Client: The target is maltodextrin glucosidase from Vibrio, possibly just one domain of it: MPFLFHPQSEDGLSFDGTHLTVTLHIEPIQDISKVVLRHEPDNEQFFVEMSQLEDKGRLQTWQARFPINQDRDVTHYVFKVQTTTAQYWLDARGVTNRIPPKEYHFKFNAEHRPADWVQSQVFYQSS

The starting binder is a nanobody: EVQLVESGGGVVQPGGSLRLSCVASRISSDMEFMAWYRQTPGNQRDWLATIIIDDKTYYADSVKGRFTVSRDNAKNTVYLQMNSLRPEDTALYYCRDYMRNYWGQGTLVTVSS

Predicted complex (target, then binder):
Amino acid sequence: MPFLFHPQSEDGLSFDGTHLTVTLHIEPIQDISKVVLRHEPDNEQFFVEMSQLEDKGRLQTWQARFPINQDRDVTHYVFKVQTTTAQYWLDARGVTNRIPPKEYHFKFNAEHRPADWVQSQVFYQSS
Amino acid sequence: EVQLVESGGGVVQPGGSLRLSCVASRISSDMEFMAWYRQTPGNQRDWLATIIIDDKTYYADSVKGRFTVSRDNAKNTVYLQMNSLRPEDTALYYCRDYMRNYWGQGTLVTVSS
């Protein structure tokens, strides 16, 4: 299994008020054919092709930017890395070769705020 | 077979510091991808920090600036230095070998006046 890692922090998530940018770090693997983010707007599957960034580290850095609806409860997403011979998924539990069940998807809530914000809102993990 | 053993937990006052250790006792692996998590009763394990093969580190926003993960490969040990501790940091702390999906049994940290 290759190393796939998504930091659930400012290092791997950025939200500009309309679009979510997510970052995936990948161990260099031969023959990657595509890297995609899967999310479920309106409970339907949607795939966003990720782009490889220039990276000085020993891992490849891939990003996707996609719109989310601020009025939605929670955005669910997972990553898929497709090679010529295999496919790998990343969900909140780690790397798997099975299609992730929705309960293990990563979750983003646009209503989360830094702890120092007005109203003293607190980040939530998935419920 | 890997066993991960966390230690260094205890009772500390708010504002205090603790250093947790995670020792791999059975594999001569270099512990390339190690992570720290914590869990409060009734909740899922929360990711806190990850250290990878280049000693590059990643932190959850809730602990960035207060917690530091580091590694001593000669001792097969990963550390979590926890500073400026708060009552909400009270939890059972786990280390994880990310590539092998092994977990330690946890070490309890209590932050209480």

How does it sit?

Consultant: The structures and every change in binding are computed predictions, not measurements. Numbering is sequential along each chain, without an antibody scheme.

The nanobody mainly covers a loop at the target's N-terminus. Binder residues Phe33, Ile52, Tyr98 and Met99 gather around target Phe3, while Trp47, Thr50 and Tyr58 lie against target Phe5. The binder's CDR2 also reaches a second target loop at Arg58 and Leu59. Around the edges, binder Lys64 forms a salt bridge with target Asp11, and binder Arg96 hydrogen-bonds to the backbone of target Arg93.

Client: In CDR2, Ile53 and Asp54 both rest on target Arg58, and Asp54 hydrogen-bonds to its backbone. Does I53P/D54E make a better or a worse binder?

Consultant: A better one, by prediction, so it becomes the baseline. Pro53 still touches Arg58, while Glu54 has no lasting contact. The pose shifts, binder Glu32 gains a salt bridge to Arg58, and binder Tyr98 loses a hydrogen bond to the backbone of target Leu4. Proline may stiffen the loop, but neither mutation can be credited alone.

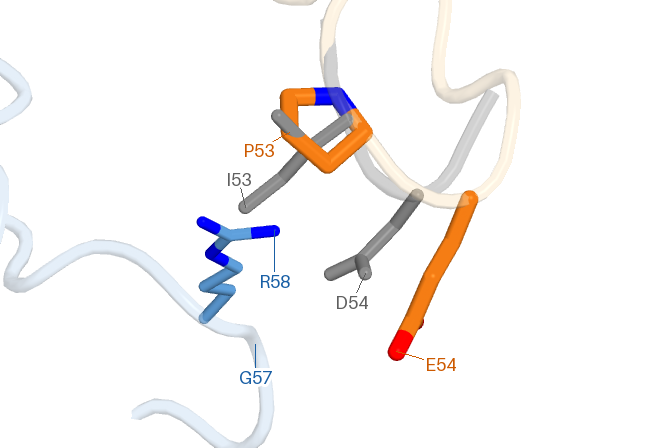
I53P/D54E near target Gly57 and Arg58, with old side chains gray, new ones orange and target residues blue. These views use one predicted model apiece and draw its polar contacts as dashes; only those that persist from model to model count as bonds in the text.

Client: Tyr98 in CDR3 lies against target Phe3 and Phe5. Good or bad for binding: Y98D?

Consultant: Very bad, the prediction says, and the variant has no reliable placement. Aspartate probably fails because it replaces a broad ring with a small, charged group beside two nonpolar rings.

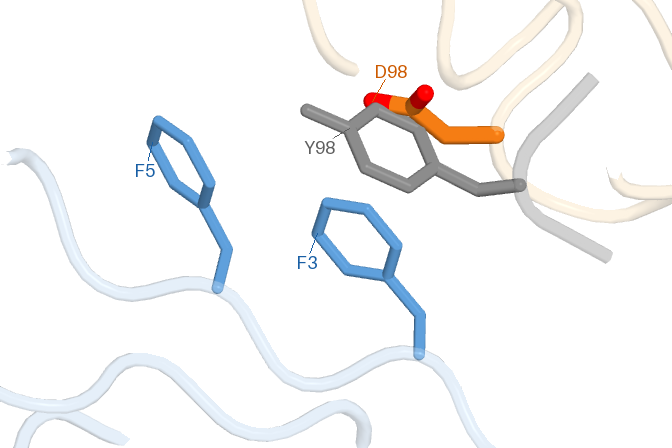
Y98D beside target Phe3 and Phe5.

Client: Phe33 in CDR1 touches target Phe3. Does F33V strengthen the binder's hold?

Consultant: No, predicted binding gets much weaker, and no convincing pose emerges. Valine is hydrophobic too, so the aromatic ring's particular shape may be what matters.

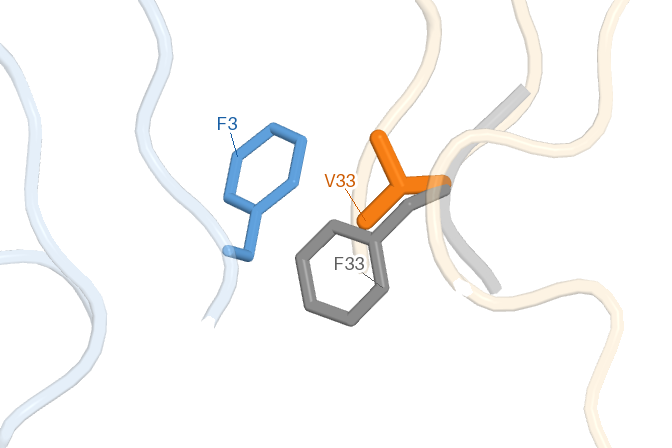
F33V near target Phe3, with the variant laid onto the earlier design's pose.

Client: Its neighbor Glu32 has the salt bridge to target Arg58. Is the binder better or worse with E32M?

Consultant: Neither; it is predicted to stay comparable, and the baseline stands. Met32 makes no persistent contact. The bridge apparently adds little, as often happens when water competes for both charges.

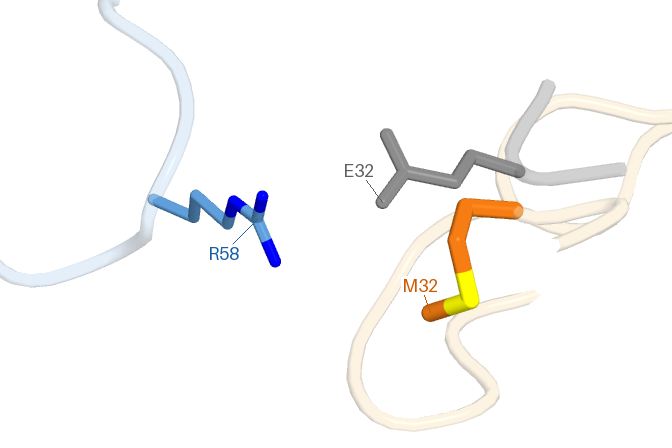
E32M near target Arg58.

Client: Pro53 rests against target Arg58. Is P53K good or bad for binding?

Consultant: Very bad, as modelled. The binder adopts a different pose, with Lys53 against target Phe3. Isoleucine and proline both sit beside Arg58, whereas lysine's positive charge may be repelled by it.

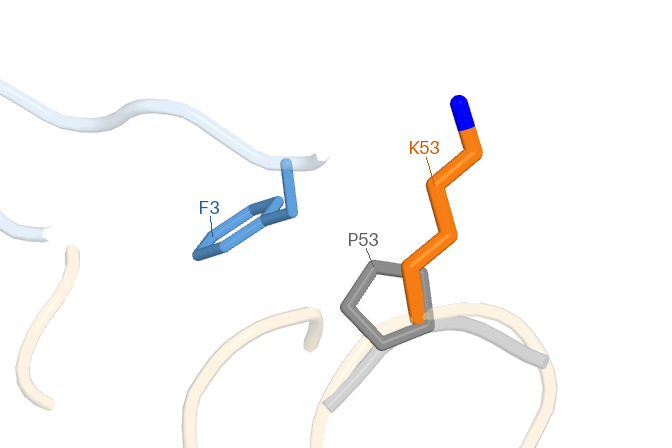
P53K near target Phe3, with the old binder laid onto the new pose.

Client: The binder's Lys56, in CDR2, has no consistent contact with the target. Does K56I tighten binding?

Consultant: Yes, predicted binding strengthens, and this is the new baseline. The pose shifts, and binder Ile56 and Tyr58 both come to rest on the target's own Lys56. Isoleucine can lie along that lysine's hydrocarbon stem, and removing a positive charge near it may also help.

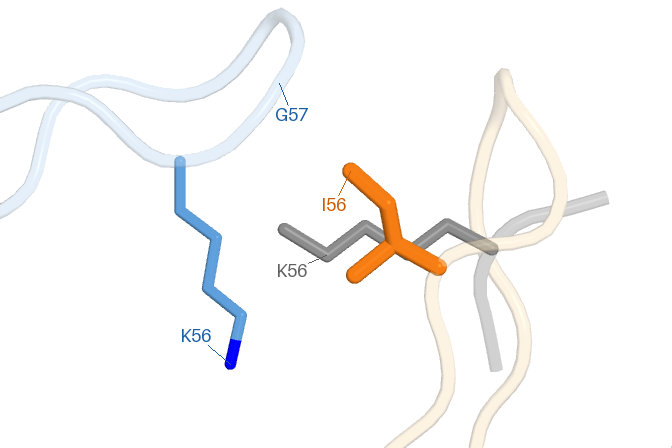
The binder's K56I beside target Lys56 and Gly57.

Client: Tyr58 in CDR2 now touches target Phe5, Pro7, His25 and Lys56, and hydrogen-bonds to His25. Does Y58R give a better or a worse binder?

Consultant: A far worse one is predicted, with no dependable pose. A flexible, charged arginine is probably a poor substitute for a flat ring that fits among these side chains.

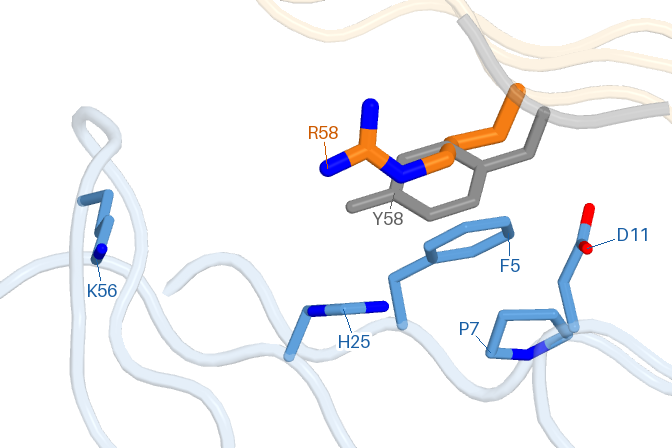
Y58R among target Phe5, Pro7, Asp11, His25 and Lys56.

Client: Met99 in CDR3 leans on target Phe3. Good or bad: M99R?

Consultant: Good for predicted binding, so it joins the baseline. The pose shifts, and Arg99 forms a salt bridge with target Glu27. A long, positive side chain seems able to reach an acidic partner beside the hydrophobic patch.

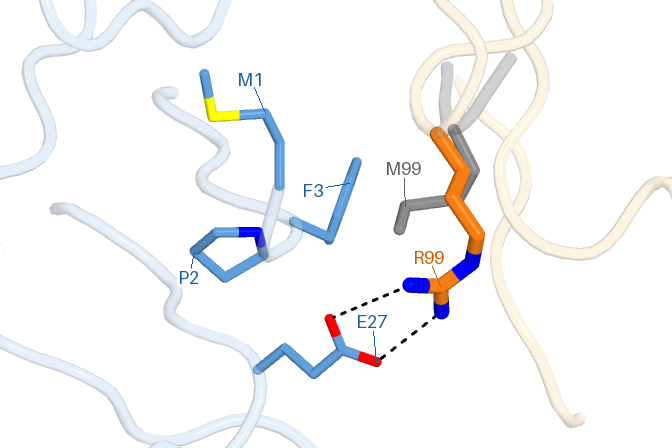
M99R near target Met1, Pro2, Phe3 and Glu27.

Client: Binder Phe33 touches target Phe3, and binder Tyr98 touches both Phe3 and Phe5. Does F33I/Y98R strengthen the hold?

Consultant: No, computed binding is far weaker, and the placement becomes uncertain. Both aromatic partners of Phe3 disappear together, so the damage cannot be assigned to either mutation.

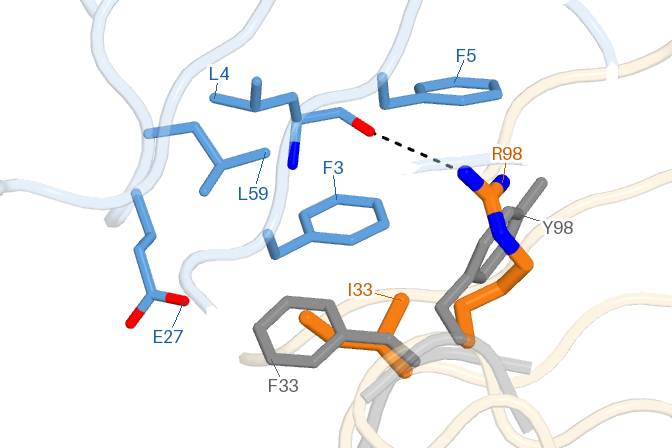
F33I/Y98R near target Phe3, Leu4, Phe5, Glu27 and Leu59.

Client: Binder Glu54 only grazes target Gly57 and Arg58, while Tyr98 covers target Phe3 and Phe5. Better or worse with E54T/Y98M?

Consultant: Worse, by prediction. Thr54 finds no regular partner, and Met98 still touches both phenylalanines. Methionine may preserve the nonpolar contact without matching a ring's fit, though E54T could share the blame.

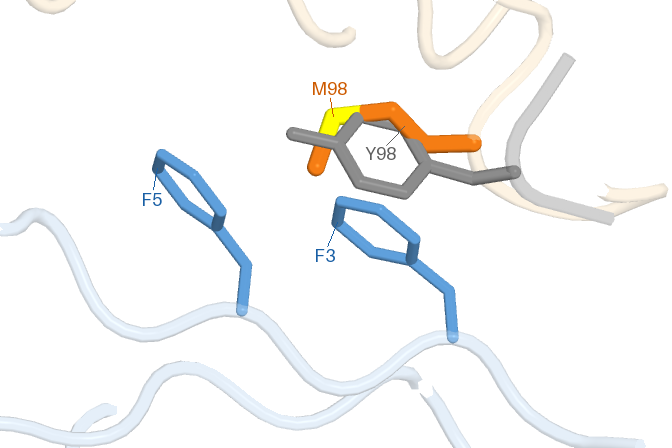
The Y98M mutation beside target Phe3 and Phe5.

Client: Back at binder Phe33, against target Phe3, is F33S good or bad for binding?

Consultant: Bad, in the prediction. Ser33 still touches Phe3, but presumably covers less of it than the ring does. Valine's predicted loss, on an earlier baseline, is larger despite its greater hydrophobicity, and the contacts don't explain that.

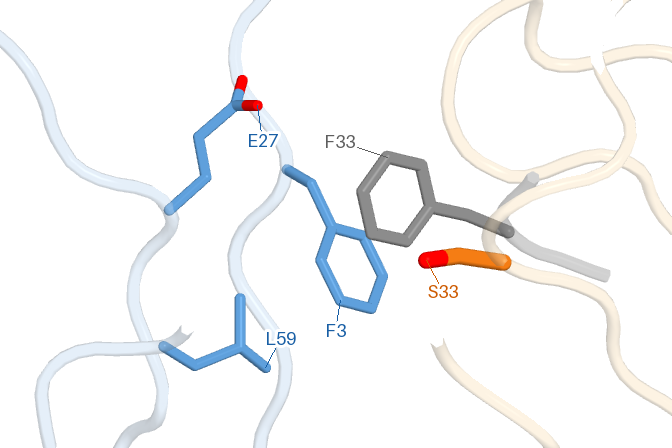
F33S near target Phe3, Glu27 and Leu59.

Client: Binder Arg99 pairs with target Glu27. Does R99L improve the grip?

Consultant: No, modelled binding gets weaker. Leu99 merely brushes target Met1 and Phe3, and the salt bridge is gone. With both methionine and leucine trailing arginine, the charge pairing looks worthwhile here.

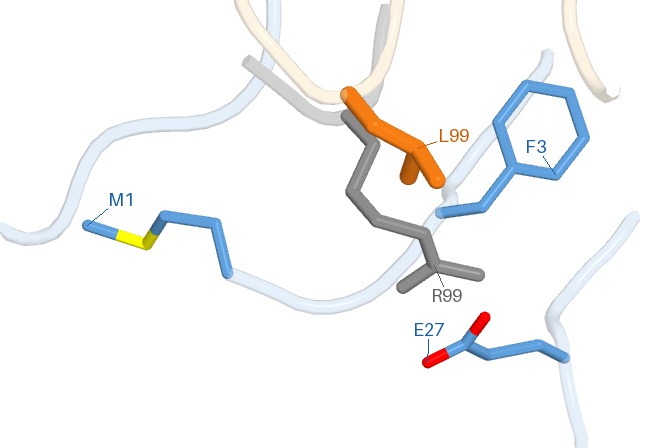
R99L near target Met1, Phe3 and Glu27.

Client: Tyr59 in CDR2 hydrogen-bonds through its backbone to target Ser9. Does Y59R make the binder better or worse?

Consultant: Neither; predicted binding is comparable, so the baseline stays. Arg59 only skims Ser9. Since the original contact uses the backbone, the side chain probably matters little.

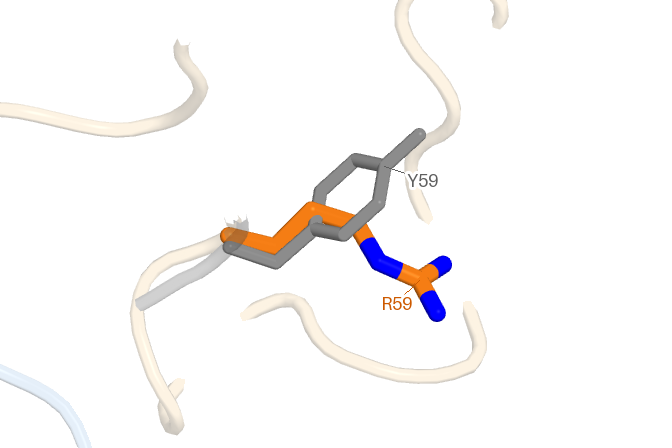
Y59R, with no target residue close enough to be drawn.

Client: Binder Tyr98 still lies on target Phe3 and Phe5. Good or bad: Y98K?

Consultant: Very bad for predicted binding. Lys98 keeps only Phe3, and the pose shifts. Binder Trp47 loses target Pro7 and Gln8, and binder Arg99 ends up near the like charge of target Arg58. Together with the aspartate variant, this suggests that neither charge can replace the ring.

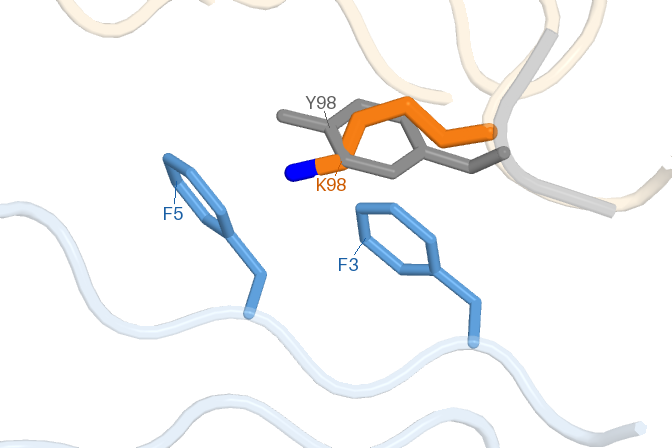
Y98K beside target Phe3 and Phe5.

Client: Thr50 in CDR2 sits against target Phe5. Does T50R strengthen binding?

Consultant: No, it is predicted to be much weaker, with no trustworthy pose. Arginine likely brings too much bulk, along with a charge, into a close nonpolar contact.

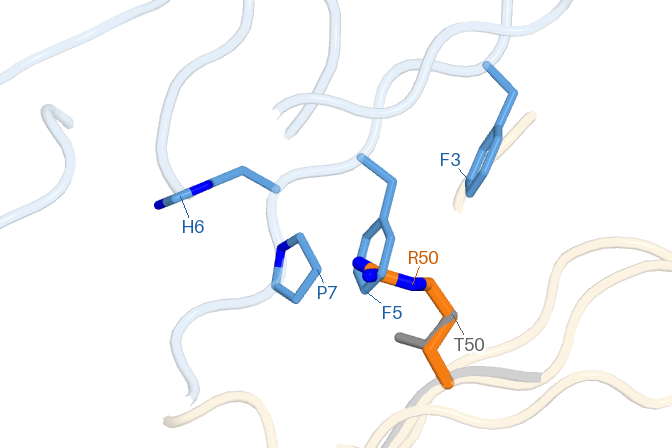
T50R near target Phe3, Phe5, His6 and Pro7, with the variant laid onto the earlier design's pose.

Client: Binder Glu54 makes just glancing contact with target Gly57 and Arg58. Is the binder better or worse with E54Q alone?

Consultant: Neither, as computed, and the baseline is kept. Gln54 just brushes Gly57. The negative charge seems dispensable at this edge, even with Arg58 nearby.

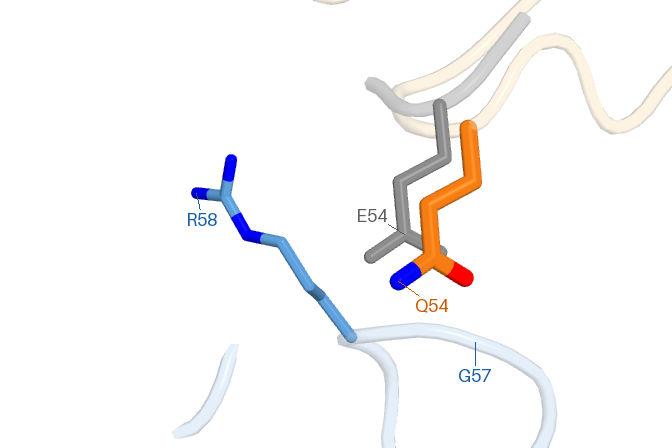
E54Q near target Gly57 and Arg58.

Client: Ile52 in CDR2 touches target Phe3 and Leu59. Good or bad for binding: I52W?

Consultant: Neither good nor bad in the prediction, so it is not carried forward. Trp52 keeps those partners and adds target Phe5, His25 and Lys56, but binder Trp47 loses target Pro7. The gains and the loss may cancel; touching more residues need not help.

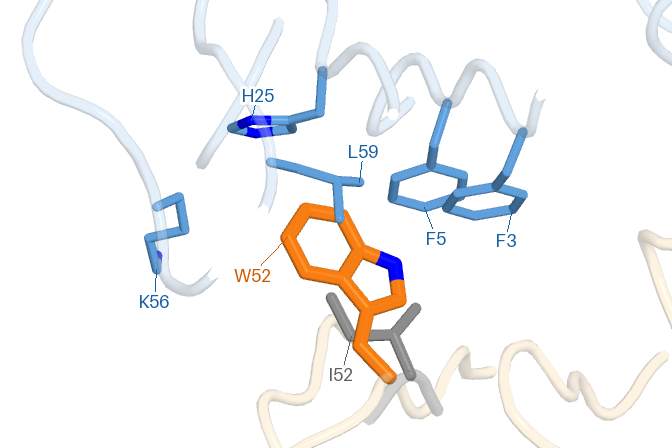
I52W among target Phe3, Phe5, His25, Lys56 and Leu59.

Client: Binder Tyr58 nestles among target Phe5, Pro7, His25 and Lys56. Does Y58D strengthen the hold?

Consultant: No, predicted binding falls sharply, and the model cannot place the binder with confidence. Arginine fares similarly, which suggests that the site needs the ring more than a charge of either sign.

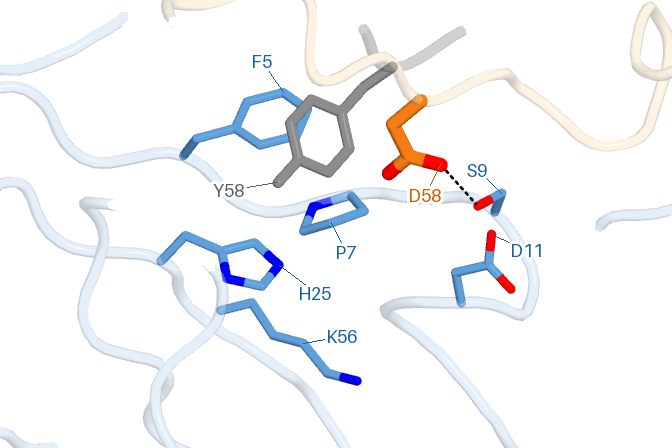
Y58D among target Phe5, Pro7, Ser9, Asp11, His25 and Lys56.

Client: Binder Thr50 still contacts target Phe5. Does T50M make a better or a worse binder?

Consultant: A worse one, by prediction. Met50 reaches target Phe3 as well as Phe5, and binder Tyr98 regains its hydrogen bond to the backbone of target Leu4. However, binder Trp47 loses target Pro7 and Gln8. As with arginine, a longer side chain here probably disturbs the surrounding fit.

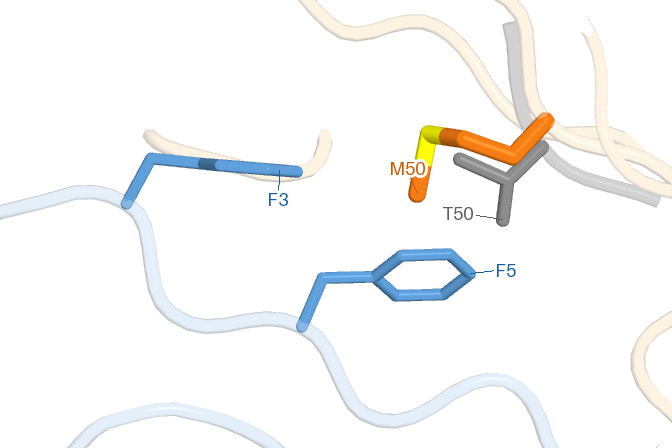
T50M beside target Phe3 and Phe5.

Client: Which design is best overall?

Consultant: The baseline carrying I53P/D54E/K56I/M99R. It is predicted to bind far better than the starting nanobody, and its interface is modelled with confidence. Its sequence is: EVQLVESGGGVVQPGGSLRLSCVASRISSDMEFMAWYRQTPGNQRDWLATIIPEDITYYADSVKGRFTVSRDNAKNTVYLQMNSLRPEDTALYYCRDYRRNYWGQGTLVTVSS

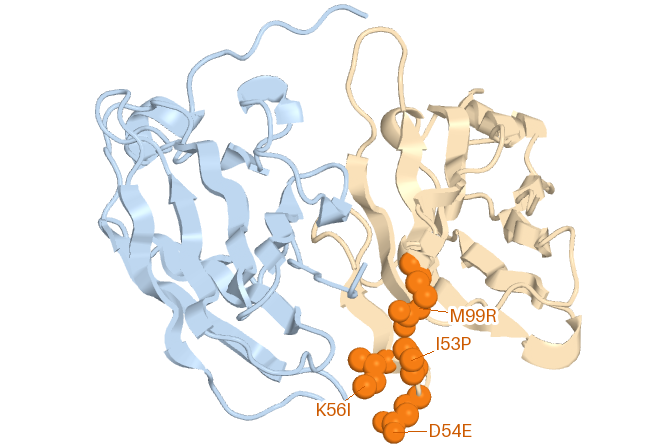
The whole final complex, with the target pale blue, the binder pale orange and side chains that differ from the start as orange spheres.

Client: What does this target want from a binder?

Consultant: The predictions favor aromatic cover for the target's Phe3, Phe5 and Pro7. On the binder, that means Phe33 against Phe3, Tyr98 across both phenylalanines, and Tyr58 over Phe5 and Pro7, extending to target His25. Binder Trp47 is never mutated, but it shares this patch, and both variants that cost it target Pro7 and Gln8 have weaker predicted binding. Binder position 50 does best with the compact threonine, while position 52 accepts isoleucine or tryptophan.

Around that core, the predictions favor isoleucine at binder position 56, beside target Lys56, and arginine at 99, facing target Glu27. Proline at binder position 53 and glutamate at 54 help as a pair, although glutamine serves equally well at 54. Binder positions 32 and 59 each tolerate the replacement tried.

They argue against giving up the rings at binder positions 33, 58 and 98, lengthening the side chain at 50, or placing lysine at 53. A charge appears useful where it meets a suitable partner at the rim, and costly inside the aromatic core.